Mutations at the interface of a minibinder and an NTP-binding protein

A small serine lay at the heart of the binding site on the target, an NTP-binding protein from Gammaproteobacteria. Leucines, valines and methionines surrounded it, and arginines lined the edge. The binder, an 87-residue minibinder, faced this surface with two helices. All structures and outcomes described here came from computation, and no affinity was measured.

Target sequence: MNGQFRAFEVRRNDPQTIAVVGDIDVHSVLLARREGEALLCEMEKACEVDLIDLGQAGSVVMSMLLCWMRLANAKSVELSIVNAPQRFSELCRASGLDRVLFGKRR

Starting binder sequence: NEPLYNLRQLIRSFARAIERALGSSSKNVDSEDLIELADEFFDFHSDRLDKMKEEAKSEEEKKEIEEVKKEAEEARKEVIKKLKENQ

Computed backbone of the complex, before any changes:
């Protein structure tokens, strides 16, 4: 049944901002990924992924963000990730993904 | 080496997360989307490992990188196999 409530939200806060809110795990990451990709397809030039309200997230969320970065690069959209909670940024750092996810590219 | 150690742990964590998704009793797990997620994960780390090997200055460092590449490729094959078996 597709009427279940969700612990996460992926939404467009501003024309260039995708907010990722709540808890995302292995069972919800695919839906979250698709929703973000749909929003990215509507954007031009730049996209800011705002993680200020991100809840629990692990390695599958890191992979989701990599997928979004790949799509953004293919569309020539500059994607940046901002406001990652300290816990998530430390997990990315311990996992060796901090430069990939939080570094800037031109 | 800490970057290689961290990458090994990330690979194992990712593989376990995929196995948990397949272990759910739901037959509606979208294996094609999980395969794409996995391919993106392993493609990124394969490129990262290749670059590290190009920049490595000793044969011991290159050998360590190759061992991680082998582990990553074995993990990739096992993950993709399980996902395809679940379709």

In the starting model, the binder's first helix placed L10 against target S95 and L97, and F14 against that central serine, S63. Its second helix set L37 and F44 on the target's nonpolar surface and paired D33, E36 and E40 with target R34, R33 and R70, respectively. Each mutant was made from, and compared with, the best design up to that point, termed the parent sequence.

With D39→N + H45→I, the binder was predicted to bind the target much more strongly. Both mutations lay in the second helix. H45 had only grazed target L97, and neither new residue made a steady contact. The first helix nevertheless resettled: L10 left target S95 and L97 for M62, while L7 reached target S95 and F14 reached target S59. The benefit was perhaps indirect, arising from the binder's own packing, and could not be assigned to either mutation. This mutant became the parent sequence.

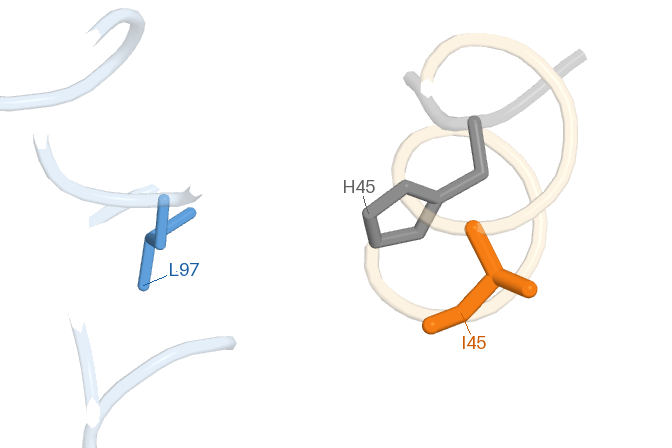
H45→I beside target L97, with the old side chain in gray, the new one in orange and the target in blue. Dashes in these pictures mark polar contacts in a single prediction; the text follows the consensus of the predictions, so the two can differ.

Given A17→V + L37→M, the model expected greatly diminished binding. In the first helix, V17 kept the contact with target V26 and added V60. M37 reached target V29, L30 and R33, but lost the leucine's contact with target M64 and its backbone hydrogen bond to target S63. Binder F14 also came away from target S59 and V60, suggesting that the larger side chains had unseated the helices. The parent sequence was retained.

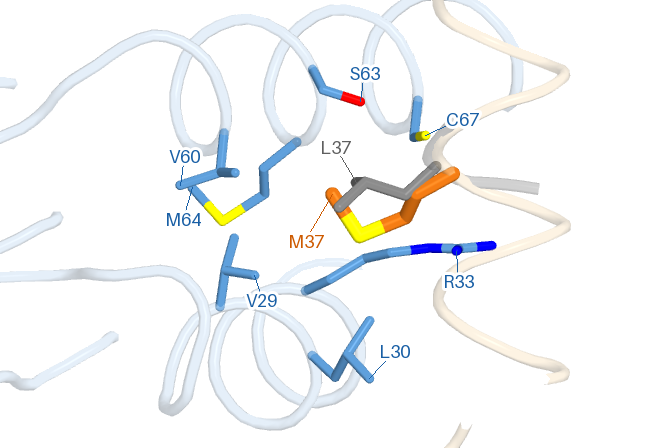
L37→M among target V29, L30, R33, V60, S63, M64 and C67.

F14→Q + R20→H yielded a far looser predicted binder and was discarded. Q14 replaced the ring's packing on target S59 and V60 with hydrogen bonds to target S59 and S63, and binder L37 lost its backbone bond to the latter. Position 20 remained peripheral, near target H27. The new hydrogen bonds probably could not repay the loss of buried nonpolar surface.

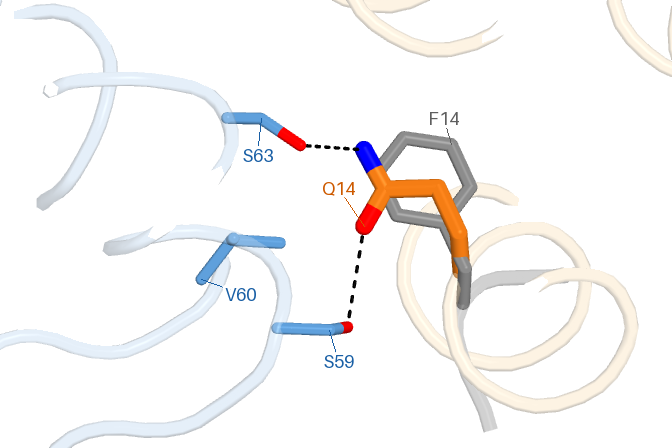
F14→Q with target S59, V60 and S63.

When P3→F was made, the binder was expected to bind about equally well. The proline, at the start of the first helix, had no steady partner, whereas the phenylalanine rested on target A94. A contact so near the rim apparently added little, and the parent sequence stood.

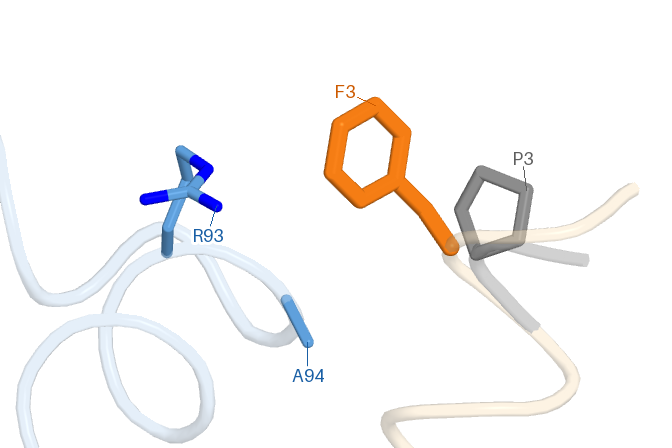
P3→F near target R93 and A94.

Carrying L37→F + F44→Q, the binder was predicted to bind much less strongly. F37 spread over the target from V29 to C67, but without the backbone hydrogen bond to target S63. F44 had covered target L66, G96, L97 and V100, of which Q44 kept only L66. Crowding at position 37, exposure of this hydrophobic patch, or both may have been responsible. Neither mutation was kept.

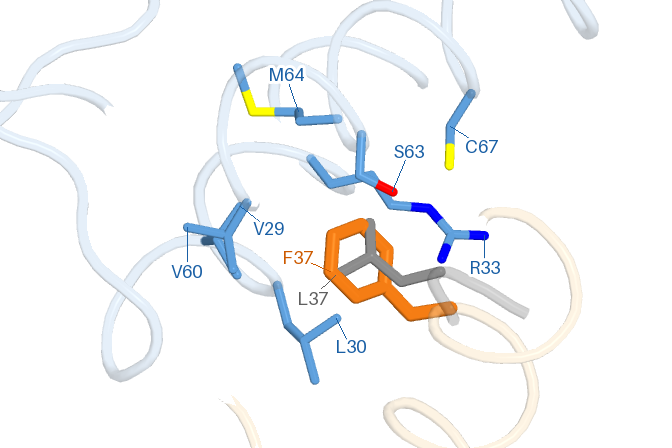
L37→F among target V29, L30, R33, V60, S63, M64 and C67.

For A17→W + F44→S, the model expected sharply diminished binding and could not place the binder reliably. Tryptophan may have been too large for the alanine's space against target V26, while serine was too small and polar to cover the patch around target L97. The parent sequence was unchanged.

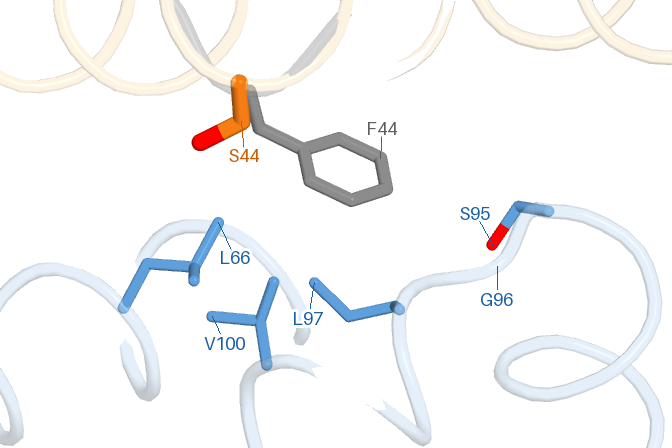
F44→S, laid onto the parent's pose, with target L66, S95, G96, L97 and V100.

E36→W + R48→L gave a much looser predicted binder, again with no trustworthy arrangement of the complex, and was set aside. The mutations removed a salt bridge from E36 to target R33, along with a positive charge lying close to target R99. Any relief of that repulsion was evidently insufficient.

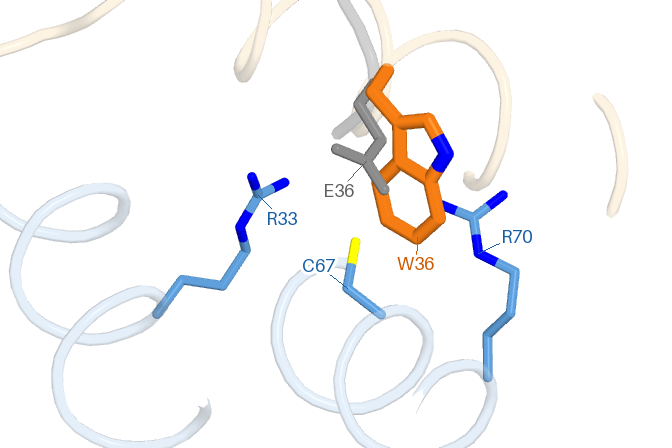
E36→W, laid onto the parent's pose, with target R33, C67 and R70.

Once D30→V + E40→D was introduced, the binder was expected to bind far worse, and its position became uncertain. D30, in the loop between the helices, had paired with target R34. E40 had lain along target L66, C67 and R70 and formed a salt bridge with the arginine. Valine removed one charge and aspartate drew the other closer to the backbone, but their effects could not be separated. The mutant was dropped.

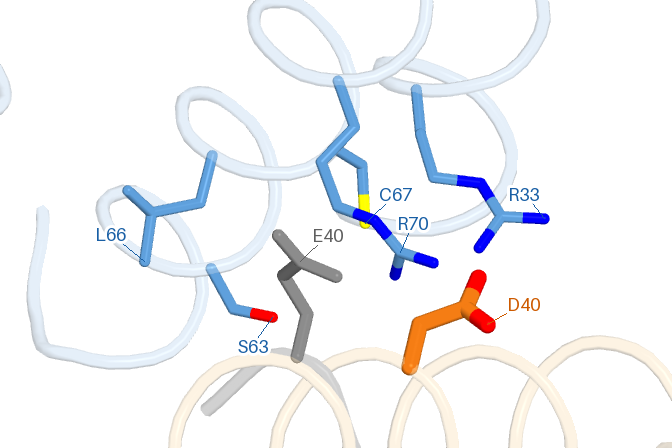
E40→D with target R33, S63, L66, C67 and R70.

With S24→I + D30→P, the binder was predicted to bind less strongly. S24, in the first helix, gave up a hydrogen bond to target H27, and D30 its salt bridge to target R34. The replacements merely brushed target H27 and L30, so polar interactions seemed to have been traded for very little packing. The parent sequence remained.

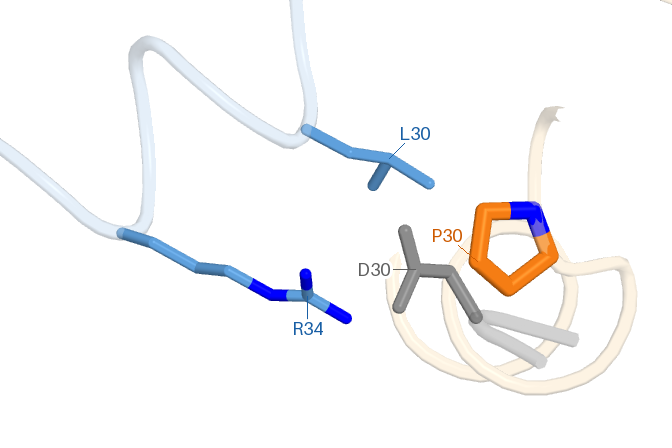
D30→P near target L30 and R34.

Given N6→I + E40→F, the model expected severely diminished binding and found no dependable binding mode. N6 had rested on target A94. At position 40, a rigid ring replaced the partner of target R70 and may have crowded target L66 and C67. This mutant was also discarded.

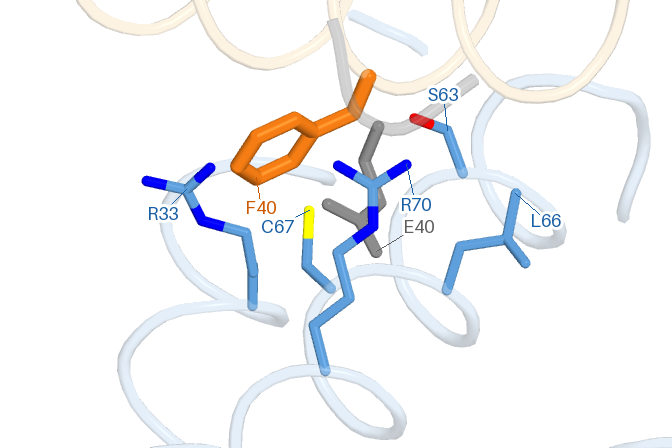
E40→F with target R33, S63, L66, C67 and R70.

D33→E + E40→A yielded a tighter predicted binder. E33 lost the aspartate's bonds to target R33, but kept the contact with target L30 and the salt bridge to target R34, against which its longer chain now also lay. A40 only skimmed the target, and binder D43, one turn along the helix, took over the salt bridge to target R70. A small residue may have let the helix sit more comfortably, although neither mutation was tested alone. The pair entered the parent sequence.

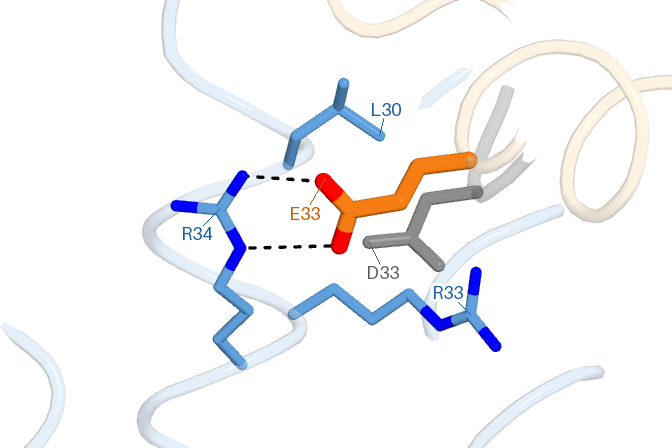
D33→E with target L30, R33 and R34.

When L7→F + A21→Y was made, the binder was expected to bind about as well as before. F7 lay on target S95 as the leucine had, and Y21 added target H27 to the existing contact with V26. Both ends of the first helix appeared to have room for a ring, with no net benefit, so the parent sequence was kept.

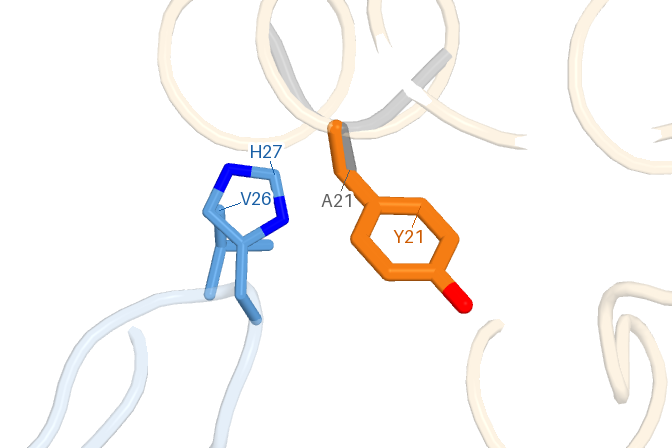
A21→Y beside target V26 and H27.

Bearing F41→H + R48→L, the binder was predicted to bind much less strongly, and no reliable complex emerged. F41 had made only glancing contact with target S59 and S63, but may have supported the binder's core. In this parent, R48 lay on target G96 and hydrogen-bonded to the backbone of target S95, a bond that a leucine side chain cannot make. Both mutants containing R48→L had thus lost a defined placement, though each carried a second change. Neither mutation was adopted.

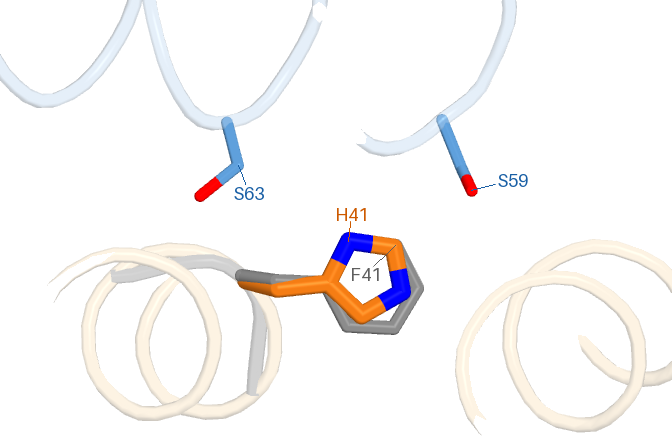
F41→H, laid onto the parent's pose, with target S59 and S63.

For N6→R + L7→V, the model expected diminished binding. R6 still lay on target A94, but V7 no longer reached target S95. Since leucine and phenylalanine had both made that contact, valine was plausibly too short, although the added positive charge might also have been unfavorable near an arginine-rich site. The parent sequence stood.

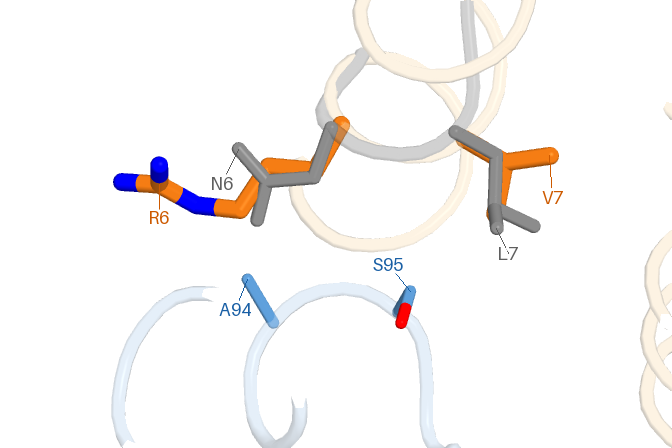
N6→R + L7→V with target A94 and S95.

A38→D + A40→E produced a looser predicted binder and was not retained. The restored E40 regained the salt bridge to target R70, but binder D43 lost it, and binder F44 slipped off target G96. D38 placed an unpartnered charge where alanine had just reached target S63. The result was consistent with a preference for small residues here, without showing which position mattered more.

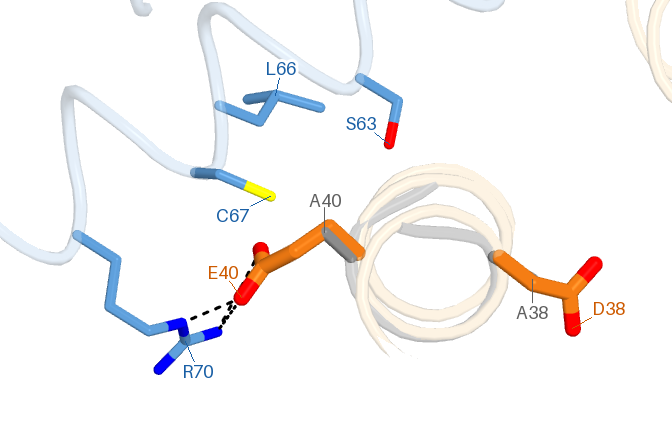
A38→D + A40→E with target S63, L66, C67 and R70.

Once L7→F + D30→V was introduced, the binder was expected to bind worse. F7 stayed on target S95, V30 remained as marginal to target L30 and R34 as the aspartate had been in this parent, and binder F44 lost target G96. The contacts explained little. Because L7→F had been tolerated earlier, suspicion fell on D30→V, which may have altered the loop or removed a useful charge. The parent sequence was unchanged.

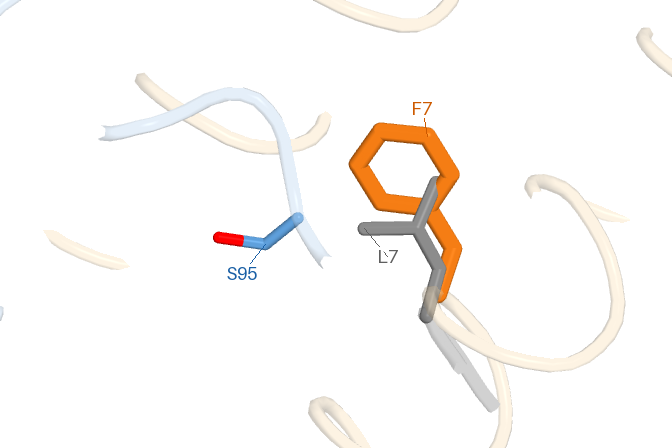
L7→F beside target S95.

With F14→V + D43→P, the binder was predicted to bind much less strongly. V14 no longer covered target S59 and V60, and P43 abolished the salt bridge to target R70 while probably distorting the second helix. The whole binder shifted, separating its E33 from target R34 and its L37 from target S63 and M64. The mutant was discarded.

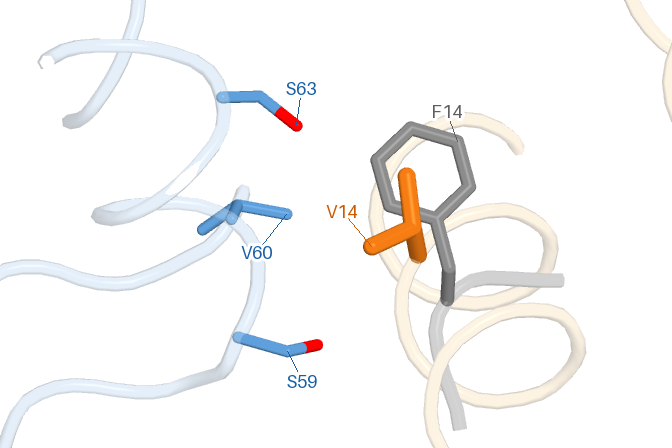
F14→V with target S59, V60 and S63.

Given E36→D, the model expected improved binding. The glutamate had paired with target R33 alone, whereas the aspartate bridged target R33 and R70, and binder D43 relinquished the latter. The shorter side chain presumably held its charge in a better position between the arginines. This mutation was carried forward.

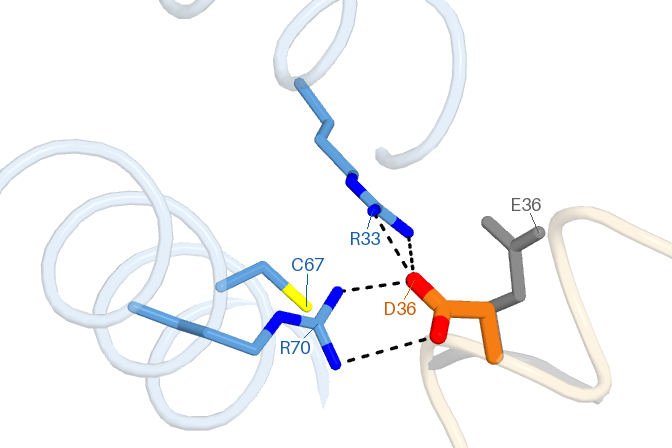
E36→D with target R33, C67 and R70.

The best design therefore combined D33→E + E36→D + D39→N + E40→A + H45→I. Its interface was modelled with confidence, and its predicted binding was far better than that of the starting design.

Final binder sequence: NEPLYNLRQLIRSFARAIERALGSSSKNVDSEELIDLANAFFDFISDRLDKMKEEAKSEEEKKEIEEVKKEAEEARKEVIKKLKENQ

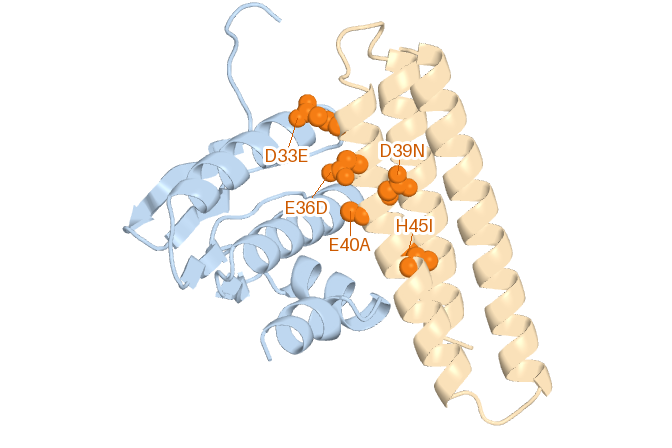
The final complex, with the target in pale blue, the binder in pale orange and the side chains that differ from the start as orange spheres.

Overall, the predictions favored a closely fitted hydrophobic centre on the binder: phenylalanine at position 14 over target S59 and V60, leucine at 37 against target S63 and M64, and phenylalanine at 44 over target L66, L97 and V100. Binder L7 and L10 extended this surface to target S95 and M62. Beside it, the model preferred acidic side chains of suitable reach, with glutamate at 33 for target R34 and aspartate at 36 for target R33 and R70. Alanine at 40, asparagine at 39 and isoleucine at 45 accompanied gains despite little direct contact.

The predictions disfavored smaller or polar residues at binder positions 14 and 44, enlargement at 17 and 37, proline within the second helix, and nonpolar replacements for D30 or R48, although all of this evidence came from paired mutations. Aromatic rings at the margins brought no predicted gain. Preserving the central packing and positioning charges against the target's arginines appeared to matter more than adding contact surface.